User: What surface of the target, a DUF86 domain-containing protein from the Rhizobium/Agrobacterium group, does this nanobody cover?

Target: MSFDRGRLLDHIEQMEEAAENAIAFVSNSEKIDVIRDIKTQMAVSMALVILGESVAKVLRLNPHIGDDHPEIPWMKIKAMRNLVAHDYFELEFEVVWKTVREDLPQLLAQLRALRHIHAQGE

Starting nanobody: EVQLVESGGGLVQPGGSLTLSCAASGFTFSINTMAWYRQAPGKKRELVAGILSDGRTRYMDSVKGRFTISRDNAKNSVYLQMNSLRAEDTAVYYCAAIVRDRFPSEYWGQGTLVTVSS

Predicted complex (target, then binder):
């Protein structure tokens, strides 16, 4: 197994972990409860930042992954870290909430399939 | 294609008023957050005001009580009413949208210049 494949799989696993954490942080909560809980908001937002940062590392190691796996919106996820961390955190937590509830479950399934495929190609 | 087109900028005297408009297309306007940003020469862009899909609003402290953001979902438009204008309000004002289509993306208009001067 090459260093580059091992590092790629590590970064994909980091994306999975970040997505799992964000989902877990709100798994038993209503939107109104999270809107009033700044600690949970900060935790979820940081998980999304880590997710976007992990995408940046994946793209650096495998620039073609976006062409090979277009079902994952790599560039949107990468760019989201700036949006979530700075300009819209105070403005609209609803965007963050919907991302976690509506977008992350599908992404997590796609990442698990992707990591499995790359592990098998040894 | 997402498009945001600002209008209504111009030259106004201190204490005056101006209404900025932003016409949006290429996305489902009614469910997305809209905002106005501004950038003065030599300064970083800053959030001026935002309006959520349910009508809730947010303002930077220096414009509270002077500026009002509103939206008209039937016209796919967002507005910024600026009253009691001051020299420090001089900037290029940008309309922005956060559009969710499998993860959020931010889009910006071309900007409209507001100059507050005697």
């Amino acid at each position: 197994m090459s260093f580059d494949r091992g590092r790629l799989l590590d970064h994909i696993e980091q994306m999975e972990e970040a997505a799992e954490n964000a989902i877990a942080f709100v798994s038993n909560s209503e939107k109104i409860d999270v809107i009033r809980d700044i600690k949970t908001q900060m935790a979820v937002s940081m998980a999304l930042v880590i997710l976007g940062e992990s995408v940046a590392k994946v793209l650096r190691l495998n620039p073609h992954i976006g062409d090979d796996h277009p079902e994952i919106p790599w560039m949107k996820i990468k760019a989201m870290r700036n949006l979530v961390a700075h300009d819209y955190f105070e403005l609209e937590f609803e965007v963050v909430w919907k991302t976690v509830r509506e977008d992350l479950p599908q992404l997590l399934a796609q990442l698990r399939a992707l990591r499995h495929i790359h592990a098998q190609g040894e | 294609e997402v498009q945001l087109v600002e209008s209504g900028g111009g030259l106004v005297q201190p204490g005056g008023s101006l209404t900025l408009s932003c016409a949006a297309s290429g996305f489902t306007f009614s469910i997305n957050t809209m905002a106005w940003y501004r950038q003065a020469p030599g300064k970083k862009r800053e959030l001026v005001a935002g309006i959520l899909s349910d009508g809730r609003t947010r303002y930077m402290d220096s414009v509270k009580g002077r500026f009002t953001i509103s939206r008209d979902n039937a016209k796919n438009s967002v507005y910024l009413q600026m009253n009691s204008l001051r020299a420090e309000d001089t900037a290029v004002y940008y309309c922005a949208a956060i559009v969710r289509d499998r993860f959020p993306s931010e889009y910006w208009g071309q900007g409209t210049l507001v100059t507050v001067s005697s």

Reply: It covers a helical face and adjoining loops, where hydrophobic side chains lie among charged, mostly acidic ones. All structures and binding outcomes here are computed rather than measured. Numbering runs sequentially along each chain, not by an antibody scheme.

User: In the first trial, would the binder change Asp101→Gln tighten or loosen the grip?

Reply: Loosen it, by prediction. This CDR3 residue makes a backbone hydrogen bond to target Lys76, and the variant cannot be placed reliably. Glutamine keeps the backbone, so losing a negative charge near the lysine may be the cost.

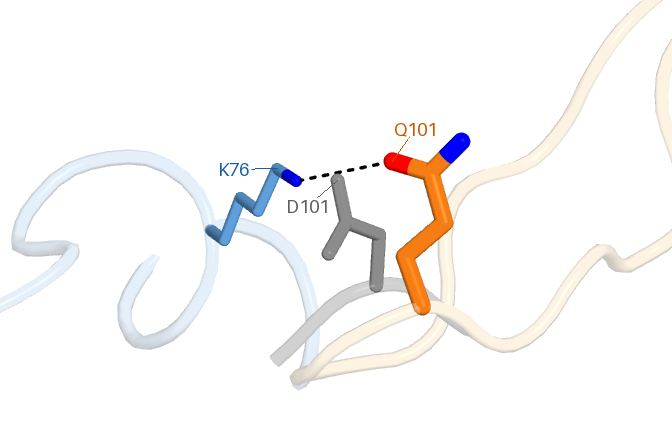
Asp101→Gln, with the old side chain gray, the new one orange and target Lys76 blue. In every panel, a dashed line is a polar contact in that particular model; the text counts only contacts that most of the models share.

User: Rank Pro104→Glu against the running best.

Reply: The running best is predicted to bind far more strongly. This CDR3 proline rests against target Met80, Leu83, Val95 and Thr99. The variant's pose is uncertain, but a charge probably suits that largely hydrophobic patch poorly.

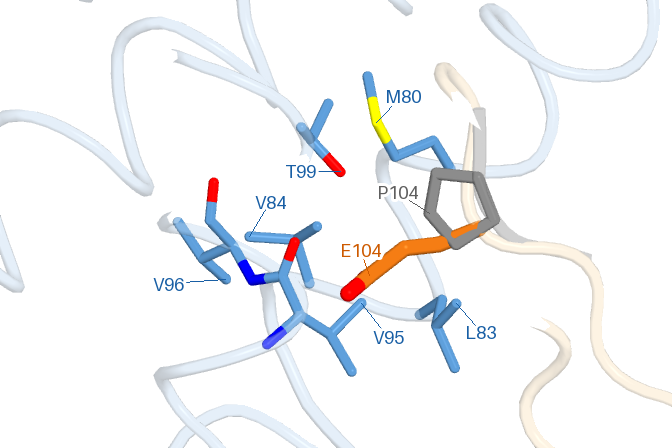
Pro104→Glu laid onto the earlier pose, with target Met80, Leu83, Val95 and Thr99.

User: My colleague thinks Arg102→Gly binds more poorly. Is that true?

Reply: Yes, far more poorly in the prediction. This CDR3 arginine lies against target Pro73 and hydrogen-bonds to target Gln110 and the Glu71 backbone. No dependable pose emerges with glycine, which removes the side chain and may make the loop floppier.

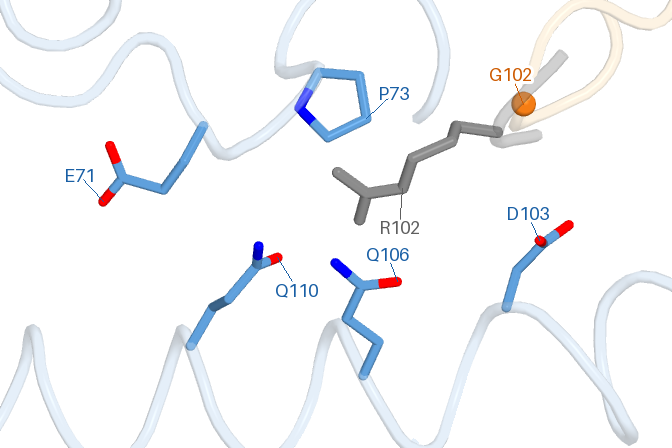
Arg102→Gly, with target Glu71, Pro73 and Gln110.

User: Compare Arg58→Lys + Pro104→Ser with the running best: which binds more tightly?

Reply: The running best, by a wide predicted margin. Binder Arg58, in CDR2, only grazes target Glu90 and Leu91, and the variant's placement is unresolved. Losing the proline's hydrophobic packing is a plausible cause, but neither change is tested alone.

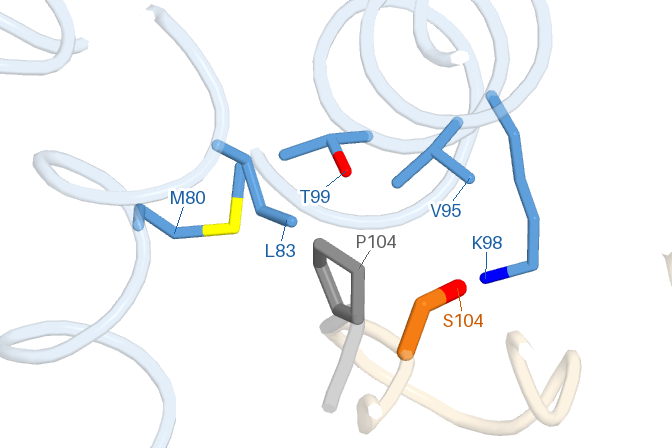
Pro104→Ser, with target Met80, Leu83, Val95 and Thr99.

User: Would Thr33→Phe tighten or loosen the grip?

Reply: Likely neither, as modelled. In CDR1, phenylalanine keeps threonine's contact with target Leu91 and adds Glu92. Binder Asn32 also reaches target Val95, and binder Arg102 reaches target Gln106. The extra contacts bring no clear benefit, so threonine stays.

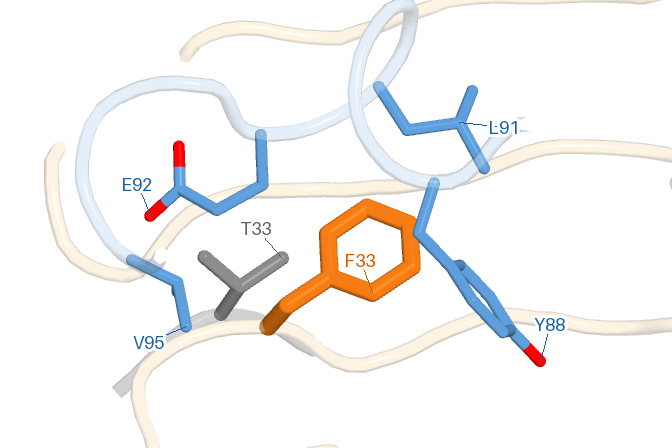
Thr33→Phe, with target Leu91, Glu92 and Val95.

User: How does Phe103→His rank against the running best?

Reply: Its predicted binding is far weaker. This CDR3 phenylalanine nestles among target Pro73, Ile77, Met80, Thr99, Asp103, Leu104 and Leu107, with a backbone hydrogen bond to that aspartate. Histidine yields no trustworthy pose and is probably too small and polar for the pocket.

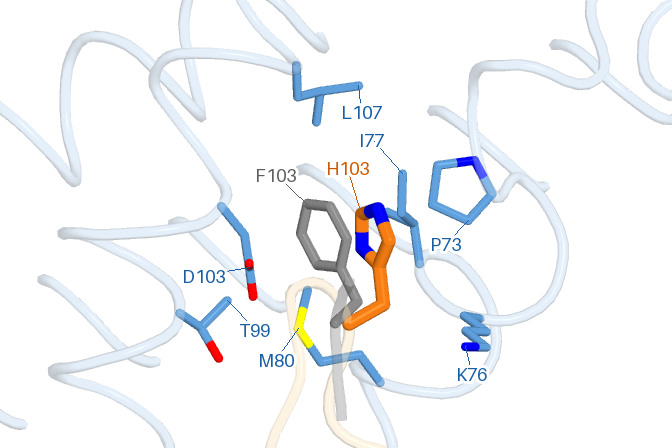
Phe103→His laid onto the earlier pose, with target Pro73, Ile77, Met80 and Leu107.

User: Is my colleague right that Leu52→Ser + Arg100→Trp weakens binding?

Reply: Yes, according to the prediction. Binder Leu52, in CDR2, touches target Glu92, while binder Arg100, in CDR3, leans on target Lys98 and forms salt bridges with Glu102 and Asp103. The new contacts are uncertain, and either change could be responsible.

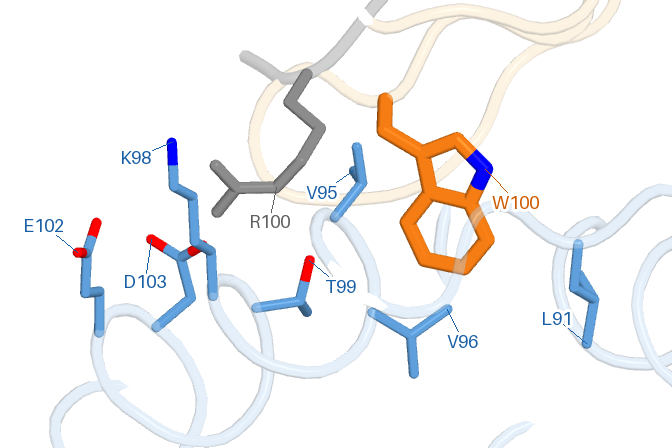
Arg100→Trp, with target Lys98, Glu102 and Asp103.

User: Which binds more tightly, Arg58→Met or the running best?

Reply: The running best is expected to. The arginine only brushes target Glu90 and Leu91, and the variant has no settled placement, so contacts explain little. Its positive charge may help near this acidic loop.

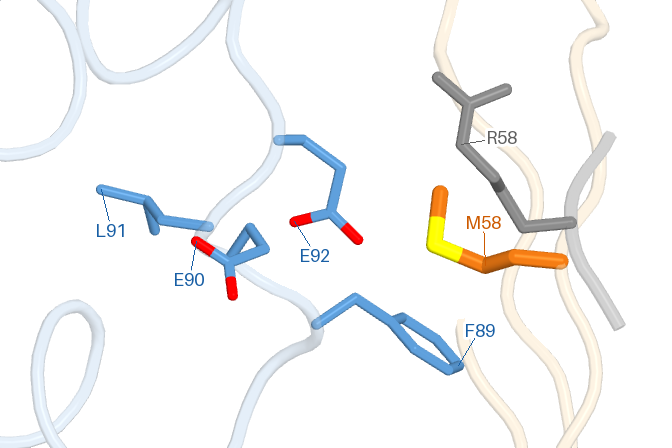
Arg58→Met, with target Phe89, Glu90, Leu91 and Glu92.

User: Would Arg102→Glu tighten or loosen the grip?

Reply: Loosen it greatly, by prediction. Arginine's contacts with target Glu71, Pro73 and Gln110 give way to an uncertain pose. Nearby acids may repel glutamate, but glycine also fares badly, suggesting that losing arginine itself matters.

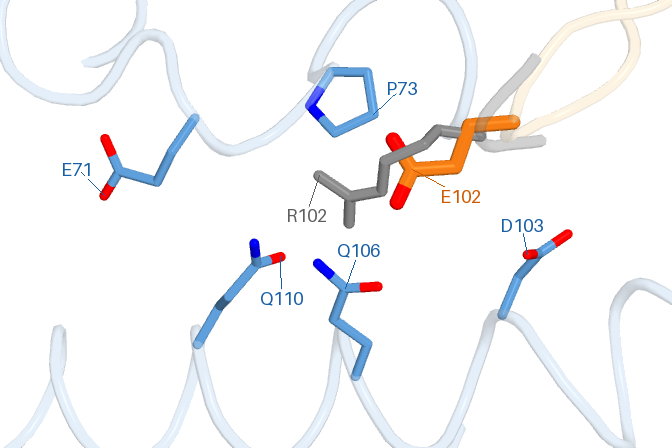
Arg102→Glu, with target Glu71, Pro73, Asp103 and Gln110.

User: Rank Glu106→Arg against the running best.

Reply: The variant is predicted to bind far more strongly and becomes the running best. This CDR3 position still rests on target Leu83, but arginine adds salt bridges to target Asp87 and Glu90, probably turning repulsion into attraction. Binder Thr33 gains contact with target Glu90 and a hydrogen bond to Glu92, and framework Tyr37 hydrogen-bonds to target Glu90. Binder Pro104 loses contact with target Leu83.

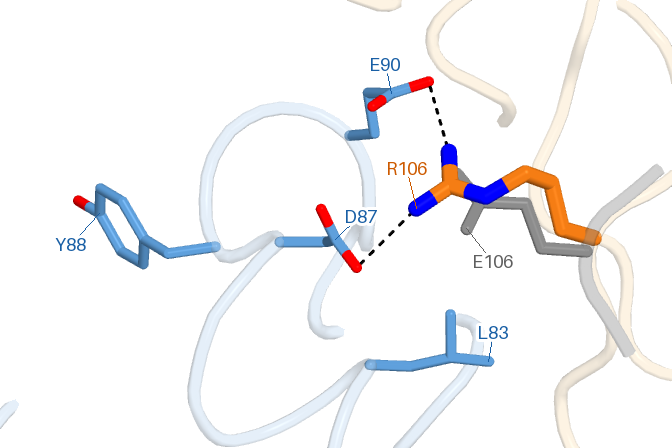
Glu106→Arg, with target Leu83, Asp87 and Glu90.

User: My colleague expects adding Ile98→Pro to weaken binding. Does it?

Reply: Yes, as modelled. This CDR3 isoleucine touches target Leu83, Glu90 and Leu91, whereas proline keeps only the leucines. Its shorter reach or constrained backbone may be the reason.

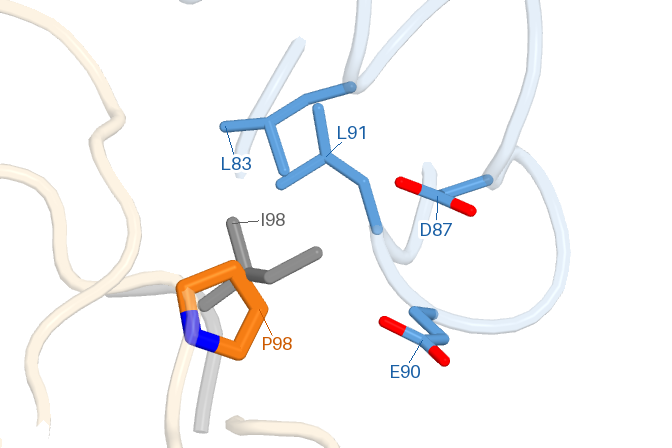
Ile98→Pro, with target Leu83, Glu90 and Leu91.

User: Compare Ser53→Gly with the running best.

Reply: The running best has the tighter predicted grip. This CDR2 serine holds target Glu92 through backbone and side-chain hydrogen bonds, while glycine hardly reaches it. Binder Leu52 regains contact with target Glu92, and binder Pro104 with target Leu83, apparently without making up for those bonds.

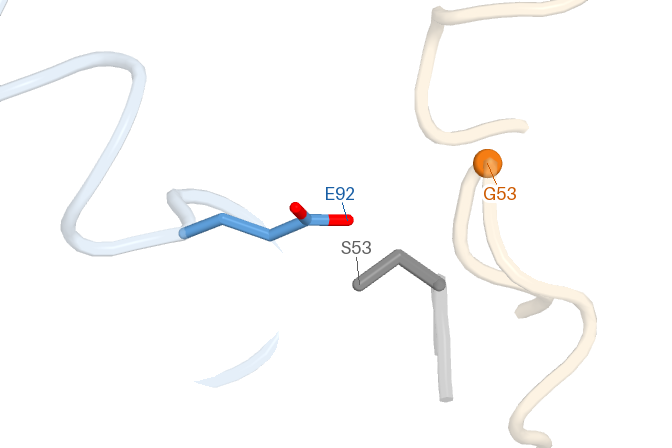
Ser53→Gly, with target Glu92.

User: Would Ile31→Ser tighten or loosen the grip?

Reply: Likely neither, by prediction. This CDR1 isoleucine lies against target Glu94, whereas serine just skims target Glu92. That packing seems dispensable, though the change is not kept.

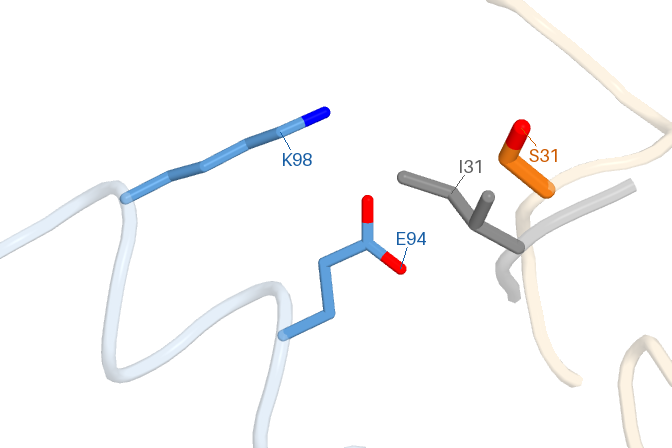
Ile31→Ser, with target Glu94 and Lys98.

User: Rank Leu52→Thr + Arg100→Tyr against the running best.

Reply: The variant appears stronger in the prediction, and both changes carry forward. Binder Leu52 now touches target Phe89, as does its threonine replacement. Tyrosine gives up arginine's salt bridges, keeps target Lys98, and lies against target Thr99 and Asp103, hydrogen-bonding to the latter. Binder Arg102 loses its bond to target Gln110. A hydroxyl-bearing ring may suit this partly polar surface, but neither change can be credited alone.

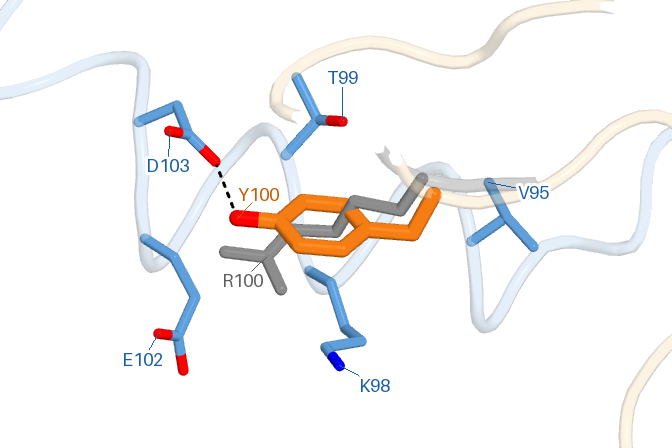
Arg100→Tyr, with target Lys98, Thr99, Glu102 and Asp103.

User: Is Ser105→Thr a poorer binder, as my colleague thinks?

Reply: No, its predicted binding is stronger, and it becomes the running best. Both residues make only glancing contact with target Lys76 and Leu83, so contacts do not explain the gain. Threonine's branched side chain might steady CDR3.

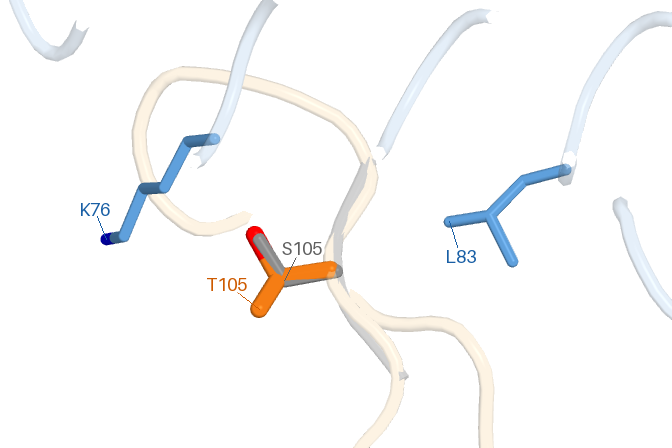
Ser105→Thr, with target Lys76 and Leu83.

User: Which binds more tightly, Tyr107→Asp or the running best?

Reply: The running best, by a large computed margin. This CDR3 tyrosine merely grazes target Lys76, and aspartate makes no lasting contact. Binder Arg102 loses a backbone hydrogen bond to target Thr99, while binder Phe103 gains one to target Asp103. That exchange hardly explains the drop; tyrosine may support the loop, or the acidic surface may repel aspartate.

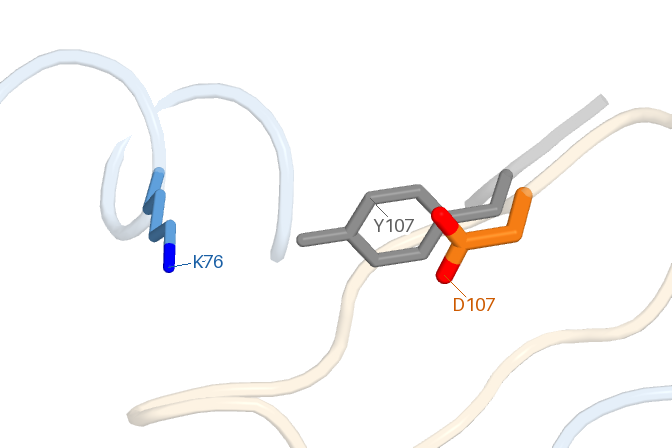
Tyr107→Asp, with target Lys76.

User: Which design is best overall?

Reply: The one carrying Leu52→Thr + Arg100→Tyr + Ser105→Thr + Glu106→Arg. Its interface is confidently modelled, and its predicted binding is far stronger than the starting design's.

Final nanobody: EVQLVESGGGLVQPGGSLTLSCAASGFTFSINTMAWYRQAPGKKRELVAGITSDGRTRYMDSVKGRFTISRDNAKNSVYLQMNSLRAEDTAVYYCAAIVYDRFPTRYWGQGTLVTVSS

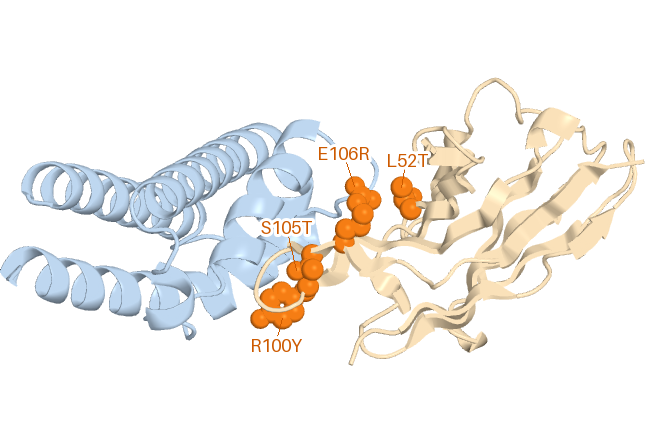
The final complex, with the target pale blue, the binder pale orange and side chains that differ from the start as orange spheres.

User: What does this target want from a binder?

Reply: The predictions favor a hydrophobic CDR3 core: binder Phe103 in the pocket around target Ile77, Met80 and Leu107, with binder Pro104 and Ile98 covering neighboring nonpolar side chains. Arginines flank it, binder Arg102 pairing with target Asp103, and binder Arg106 with target Asp87 and Glu90.

They also favor hydroxyl groups facing acids: binder Thr33 and Ser53 at target Glu92, binder Tyr37 at target Glu90, and binder Tyr100, introduced together with Thr52, at target Asp103. The binder's Arg58, Thr105 and Tyr107 are preferred despite modest contact, while its positions 31 and 33 each tolerate the replacement tried.

Avoid polar side chains in the core, acids at binder positions 102, 104, 106 and 107, proline at 98, and glycine where a side chain supplies hydrogen bonds.